A nanobody against archaeal elongation factor 1-beta

The target, elongation factor 1-beta from Archaea: MNGMGRLITRVKIMPADIDVNLDALVEKVKGKMPDGVQVKRYSKEPIAFGINALLLDMVMDEDTADTDSLEEGLRSIDGVGEVEIVSMSRESARL

The starting nanobody: QVQLQESGGGLVQAGDSLRLSCTTSGSLSGFLVLGWFRQAPGEEREFGASIFDDGLTYYADSVKGRFTISRDNAKNTVYLQMNSLKAEDTAVYYCAAEFSSSSSPTGGQQYWGQGTQVTVSS

Predicted starting complex, target first:
Amino acid sequence: MNGMGRLITRVKIMPADIDVNLDALVEKVKGKMPDGVQVKRYSKEPIAFGINALLLDMVMDEDTADTDSLEEGLRSIDGVGEVEIVSMSRESARL
Amino acid sequence: QVQLQESGGGLVQAGDSLRLSCTTSGSLSGFLVLGWFRQAPGEEREFGASIFDDGLTYYADSVKGRFTISRDNAKNTVYLQMNSLKAEDTAVYYCAAEFSSSSSPTGGQQYWGQGTQVTVSS
Repeated sequence: MNGMGRLITRVKIMPADIDVNLDALVEKVKGKMPDGVQVKRYSKEPIAFGINALLLDMVMDEDTADTDSLEEGLRSIDGVGEVEIVSMSRESARL
Repeated sequence: QVQLQESGGGLVQAGDSLRLSCTTSGSLSGFLVLGWFRQAPGEEREFGASIFDDGLTYYADSVKGRFTISRDNAKNTVYLQMNSLKAEDTAVYYCAAEFSSSSSPTGGQQYWGQGTQVTVSS
């Protein structure tokens, strides 16, 4: 039982190279996330020059969340060029 | 209106180096991305290299390891350092720039230079 709610962390990932397949990259991310971290949804955002960014909404437990470790872990995945935390919010019922 | 002007093209021998410059009429800090494309005779324009406002760079496989894109915001100039040139690098090289379009339905406004010829003799 966690004593705190869940976080939705929106992350923007720029691919390492122009030829990175973003759908395949999402599968790599899902396979490497620690317990308690899930990809809720993703989308592709056109950036420029035919390059798309990967936009991820990730759900994680607030009491174990570590965004520095998340970013470092994401940057270690083959095909990831840059990682940016776009926003964080609580998923639990809010006022 | 943003204007881009390329320079530094010319005739060189295979194995030589050449640096292209692209000067903009406005500050580089306003662009999301700057880049170089090239078009060989009878071919479609192809991506060469790009540099984003956060410093991330992208290269086509055909130039990776040989070409380096960089920028000097103080001079409003983007560079393409081309090393170990090959005959297949012969093309007109175009500088391009795009503003962020994060939520705009029109996408980022794209700007293109007139092009500079690079000819590599074998």

The modelled site on the target comprised strand residues Met14, Pro15, Glu45 to Ala48, Ile51, Gly81 and Glu82, and loop residues Ala16 to Asp19 and Phe49. All structures and binding effects described here were computed, and none was measured. Residues are numbered sequentially along each chain, not by an antibody scheme. Each trial made swaps in the incumbent, the best design up to that point.

Trial 1 put valine in place of Glu98 and glycine in place of Ser104, both in the binder's CDR3 loop. The starting design had no reliable pose from which to read their contacts. The predicted interaction benefited, and the variant became the incumbent. Val98 packed against the target's Ala48 and Phe49, while Gly104 made no lasting contact. Valine plausibly suited this nonpolar patch better than a charged glutamate, though neither swap was tested alone.

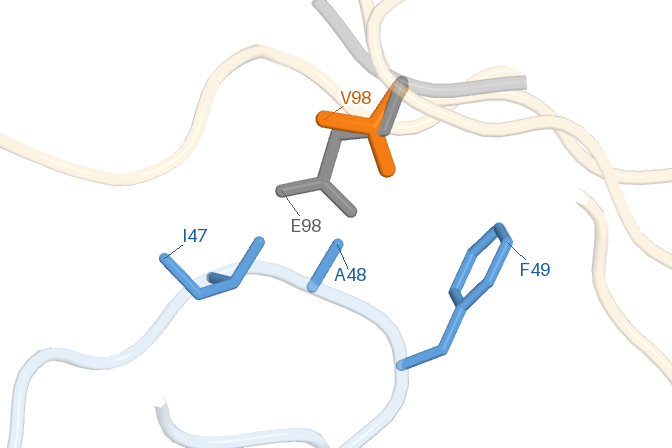
Valine in place of Glu98 near the target's Ile47, Ala48 and Phe49, with the old side chain gray, the new one orange and target residues blue. In every panel, a dashed line is a polar contact in that particular model; the discussion ignores those that don't recur across predictions.

Trial 2 put isoleucine in place of Phe52 and alanine in place of Tyr58, both in CDR2. Phe52 had rested on the target's Met14, Ile47 and Ile51. Tyr58 had lain against Met14 to Asp17 and Ile51, hydrogen-bonding to the backbone of Pro15. With these swaps, contact was expected to weaken greatly. No dependable pose emerged, perhaps because removing both rings stripped away too much packing surface.

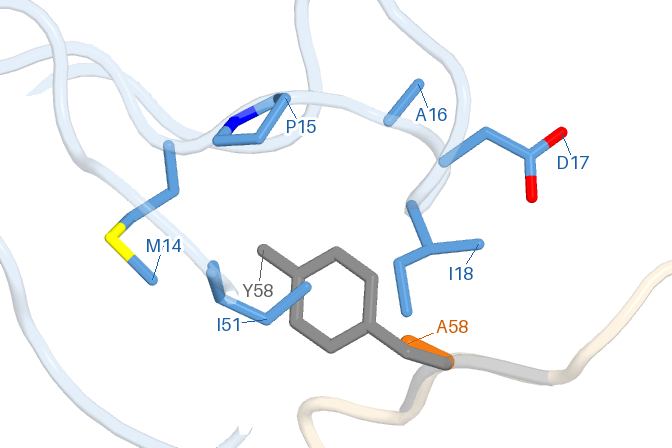
Alanine in place of Tyr58, laid onto the incumbent's pose beside the target's Met14 to Ile18 and Ile51.

Trial 3 put methionine in place of Phe52 and asparagine in place of Tyr58, exchanging the same rings over the target's Met14 and Ile51. The predicted strength of binding shrank sharply. Again the binder could not be placed with confidence. Methionine is nonpolar and asparagine can hydrogen-bond, but the pair probably lacked the shape and reach of the aromatic residues.

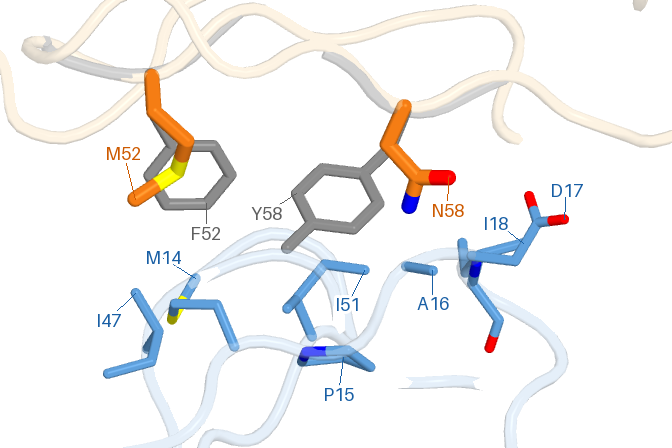
Methionine in place of Phe52 and asparagine in place of Tyr58, laid onto the incumbent's pose near the target's Met14, Pro15, Ile47 and Ile51.

Trial 4 put arginine in place of Gly108, a CDR3 residue with no consistent target contact. The prediction was a gain, and this variant became the incumbent. Arg108 formed a salt bridge with the target's Glu45, packed against Ile47 and hydrogen-bonded to that residue's backbone. Its long stem and positive tip seemed well matched to an acid lying near a nonpolar side chain.

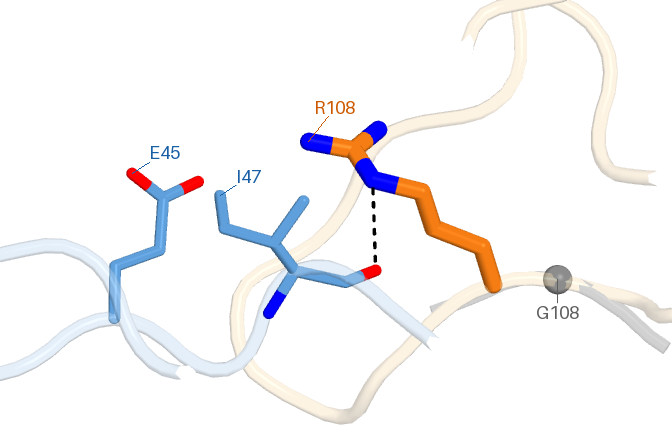
Arginine in place of Gly108, with the target's Glu45 and Ile47.

Trial 5 put tryptophan in place of Arg108, the binder's link to the target's Glu45 and Ile47. The modelled interaction suffered badly, and no reliable pose remained. Tryptophan offered ample packing surface, but it could not form the salt bridge, and its rigid rings may have fitted poorly.

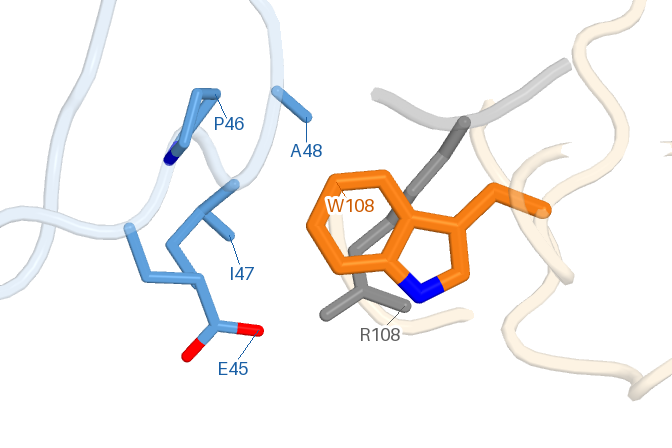
Tryptophan in place of Arg108, laid onto the incumbent's pose beside the target's Glu45 to Ala48.

Trial 6 put tryptophan in place of Leu34, a CDR1 residue that only grazed the target's Phe49. With this swap, contact was expected to weaken. Trp34 did no more than graze Phe49 either, and the binder's Leu56 lost its packing on the target's Gly81. The added bulk may have shifted the binder's loops without adding useful surface.

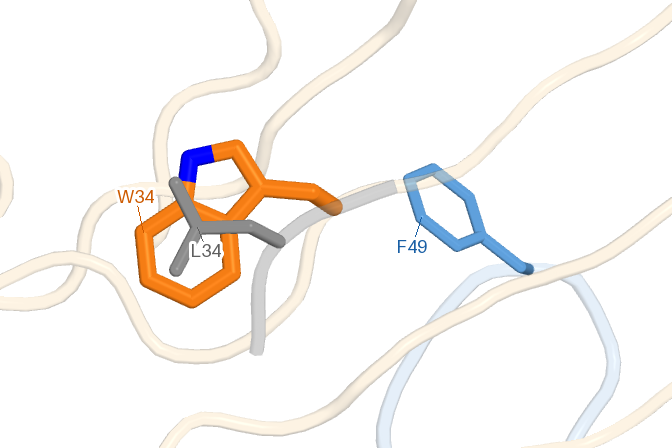
Tryptophan in place of Leu34, with the target's Phe49.

Trial 7 put isoleucine alone in place of Phe52, the ring against the target's Met14, Ile47 and Ile51. Predicted binding strength fell. Ile52 kept Met14 but no longer packed on either target isoleucine, suggesting that it was too short to span the patch. A new hydrogen bond from the binder's Arg108 to the backbone of the target's Pro46 did not make up the difference.

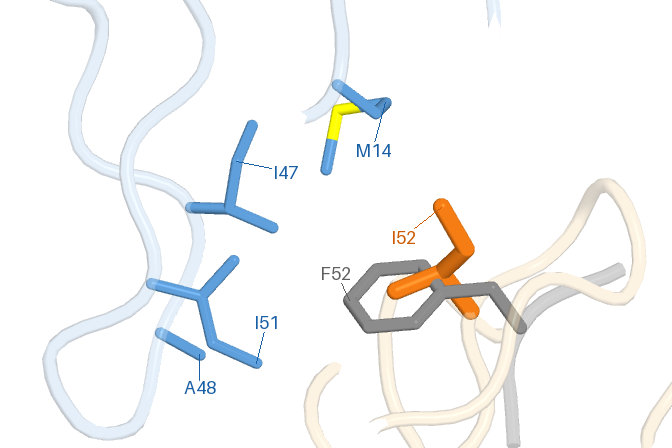
Isoleucine in place of Phe52, with the target's Met14, Ile47, Ala48 and Ile51.

Trial 8 put tyrosine in place of Arg108, which had engaged the target's Glu45 and Ile47. The computed verdict was a large loss, with no trustworthy pose. Tyrosine can donate a hydrogen bond but is uncharged. Together with the tryptophan result, this suggested that the position needed arginine's charge or flexible reach, and that size alone was insufficient.

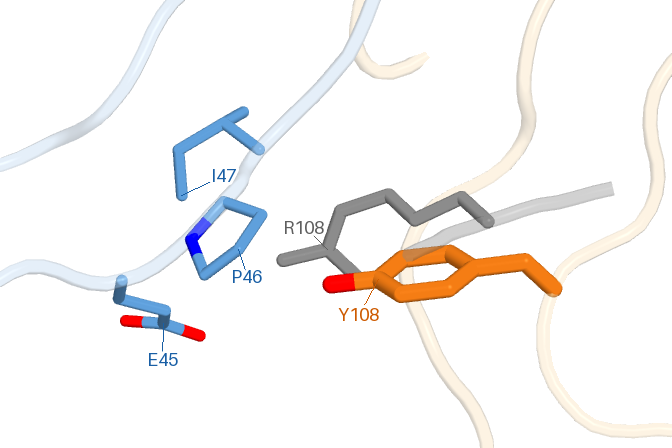
Tyrosine in place of Arg108, laid onto the incumbent's pose beside the target's Glu45, Pro46 and Ile47.

Trial 9 put tyrosine in place of Leu56, a CDR2 residue packed against the target's Met14, Gly81 and Glu82. The predicted interaction suffered. Tyr56 retained Gly81 and Glu82, packed on Ala16 and hydrogen-bonded to its backbone, but gave up Met14. The binder's Ser50 also came to rest on the target's Phe49. Leucine's close nonpolar fit may have been worth more than these additions.

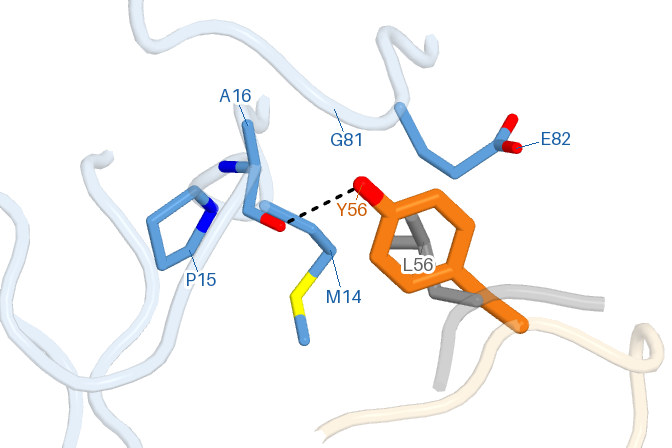
Tyrosine in place of Leu56, with the target's Met14, Pro15, Ala16, Gly81 and Glu82.

Trial 10 put methionine alone in place of Phe52, over the target's Met14, Ile47 and Ile51. Contact was expected to weaken severely, and the pose became uncertain. With both methionine and isoleucine falling short, nonpolar character was evidently not enough here. The patch probably favored a broad, rigid ring.

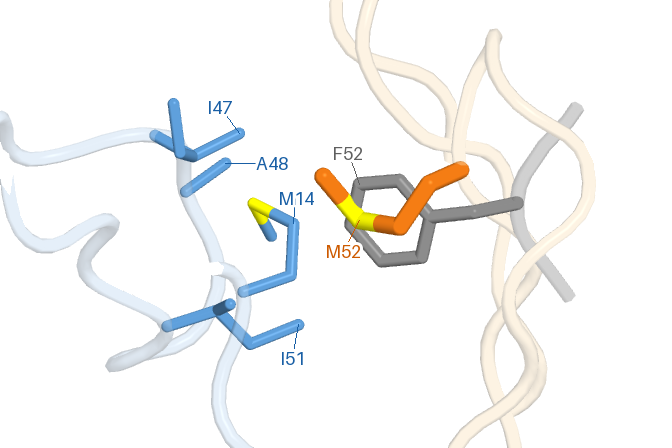
Methionine in place of Phe52, with the target's Met14, Ile47, Ala48 and Ile51.

Trial 11 put phenylalanine in place of Tyr58 and isoleucine in place of Gly104. In this incumbent, Tyr58 had packed on the target's Pro15, Asp17, Ile18 and Ile51 and hydrogen-bonded to the Pro15 backbone, while Gly104 had no steady partner. The modelled strength of binding dropped steeply, leaving no reliable pose. Either the missing hydroxyl or a stiffer CDR3 could have been responsible.

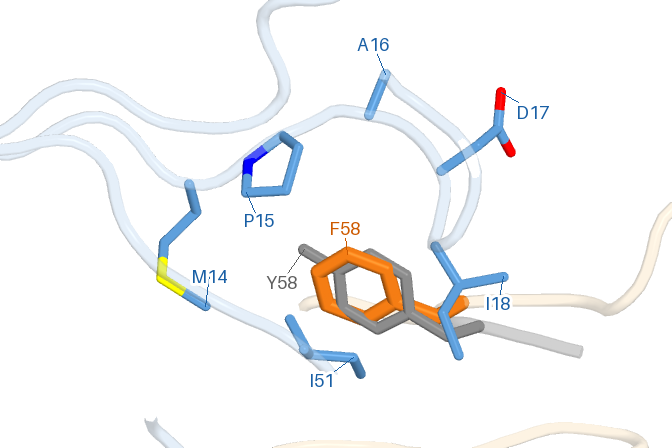
Phenylalanine in place of Tyr58, with the target's Met14 to Ile18 and Ile51.

Trial 12 put aspartate in place of Gly35, a CDR1 residue in faint contact with the target's Phe49. The prediction was a heavy loss, and the binder found no settled position. A carboxylate next to that nonpolar ring would likely have been both crowded and cut off from water.

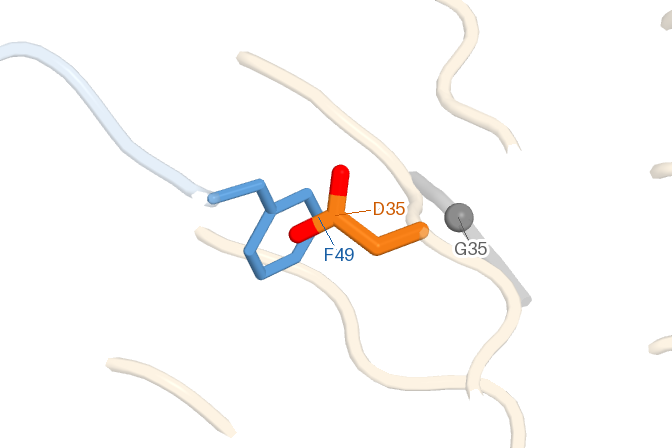
Aspartate in place of Gly35, laid onto the incumbent's pose near the target's Phe49.

Trial 13 put serine in place of Gly30 in CDR1 and valine in place of Gly107 in CDR3. Neither glycine had held any target residue. The predicted interaction was essentially unaffected, and the incumbent stayed. The new residues made no lasting contacts either, which presumably explained why the pair was tolerated.

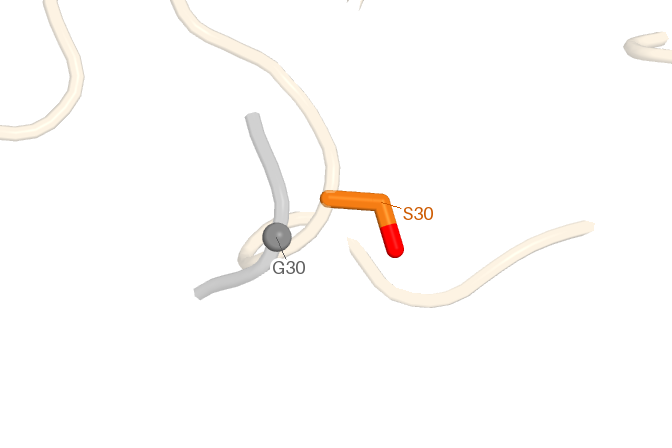
Serine in place of Gly30, with no target residue close enough to be drawn.

Trial 14 put phenylalanine alone in place of Tyr58, the binder's hydrogen-bonding partner for the backbone of the target's Pro15. Contact was expected to weaken greatly, and no dependable pose was found. Because this swap kept the ring and removed only the hydroxyl, it pointed to that hydrogen bond as an anchor. It could also have accounted for trial 11 without any effect at position 104.

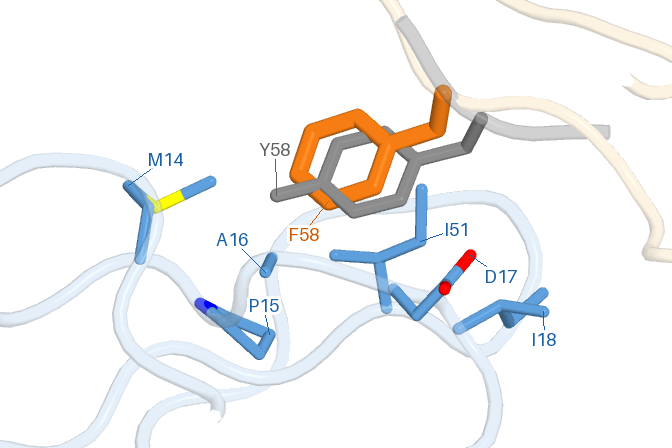
Phenylalanine in place of Tyr58, beside the target's Met14 to Ile18 and Ile51.

Trial 15 put aspartate in place of Tyr59, a CDR2 residue that just brushed the target's Ile18. Predicted binding strength declined sharply. Asp59 lightly touched Asp17 and Ile18, and the binder's Arg108 lost its hydrogen bond to the backbone of the target's Ile47. Such small changes did not readily explain the size of the loss, though repulsion from the acidic target loop may have contributed.

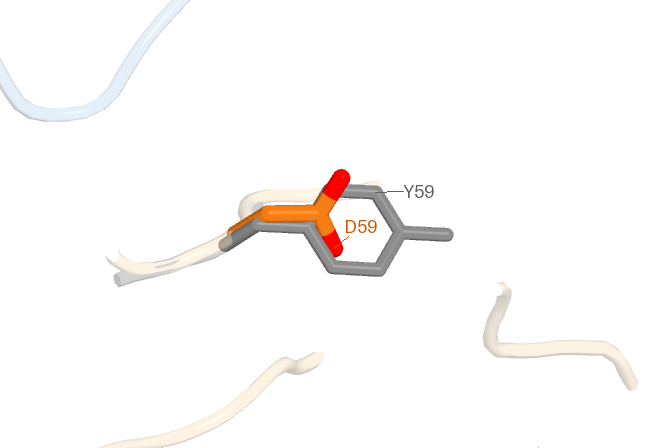
Aspartate in place of Tyr59, with no target residue close enough to be drawn.

Trial 16 put isoleucine in place of Leu56, which lay against the target's Met14, Gly81 and Glu82. The computed verdict was a loss. Ile56 kept the same partners, but the binder's Arg108 again lost its backbone hydrogen bond to the target's Ile47. The local contacts gave no clear reason. As with tyrosine, a departure from leucine's shape may have altered how the binder sat.

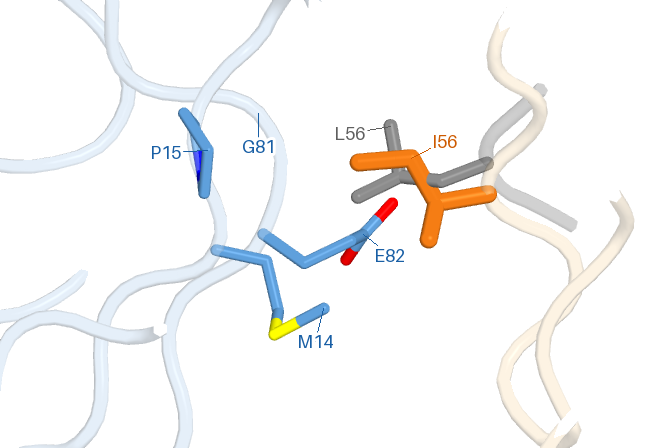
Isoleucine in place of Leu56, with the target's Met14, Pro15, Gly81 and Glu82.

Trial 17 put threonine in place of Asp54, a CDR2 residue in marginal contact with the target's Met14 and Glu82. The predicted interaction benefited greatly, and the variant became the incumbent. Thr54 packed on Glu82, and the binder's Tyr58 gained packing on Met14. Removing a negative charge beside the target's glutamate probably let CDR2 settle closer.

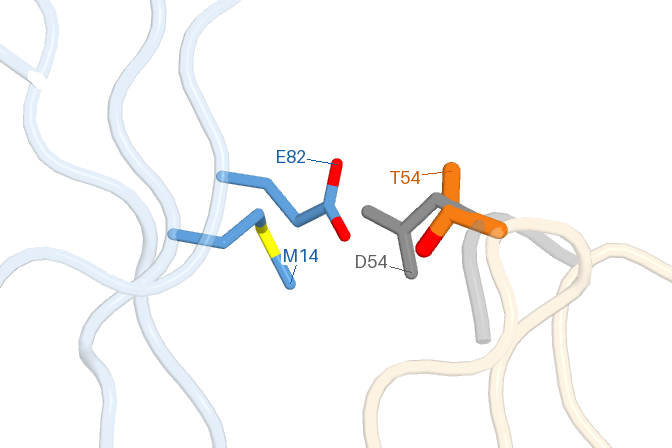
Threonine in place of Asp54, with the target's Met14 and Glu82.

That variant was the best overall, carrying Thr54, Val98, Gly104 and Arg108. It was predicted to bind far better than the starting design, although its modelled interface was only moderately certain.

The final nanobody: QVQLQESGGGLVQAGDSLRLSCTTSGSLSGFLVLGWFRQAPGEEREFGASIFDTGLTYYADSVKGRFTISRDNAKNTVYLQMNSLKAEDTAVYYCAAVFSSSSGPTGRQQYWGQGTQVTVSS

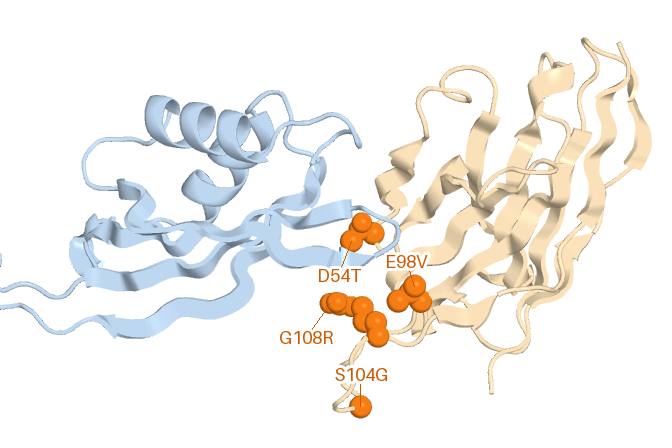
The final complex, with the target pale blue, the binder pale orange and side chains that differ from the start shown as orange spheres.

The predictions favored a nonpolar surround for the target's Phe49, supplied by the binder's Val33, Phe37, Phe47, Ala96 and Val98, with glycine kept at 35. In CDR2 they favored phenylalanine at 52 to span the target's Met14, Ile47 and Ile51, tyrosine at 58 for both its packing and its hydrogen bond to the Pro15 backbone, and leucine at 56 against Met14, Gly81 and Glu82.

Near the target's acids, the predictions favored neutral or positive side chains: threonine at 54 beside Glu82, and arginine at 108, whose salt bridge to Glu45 persisted in the final model although its Ile47 contacts did not. The binder's Lys64 also paired with the target's Asp17, while its Asp61 remained near the like charge of Asp19; neither position was tested. The predictions counted against aspartate at binder positions 35, 54 and 59, tryptophan at 34, aromatic rings at 108, and even conservative swaps at 52, 56 and 58.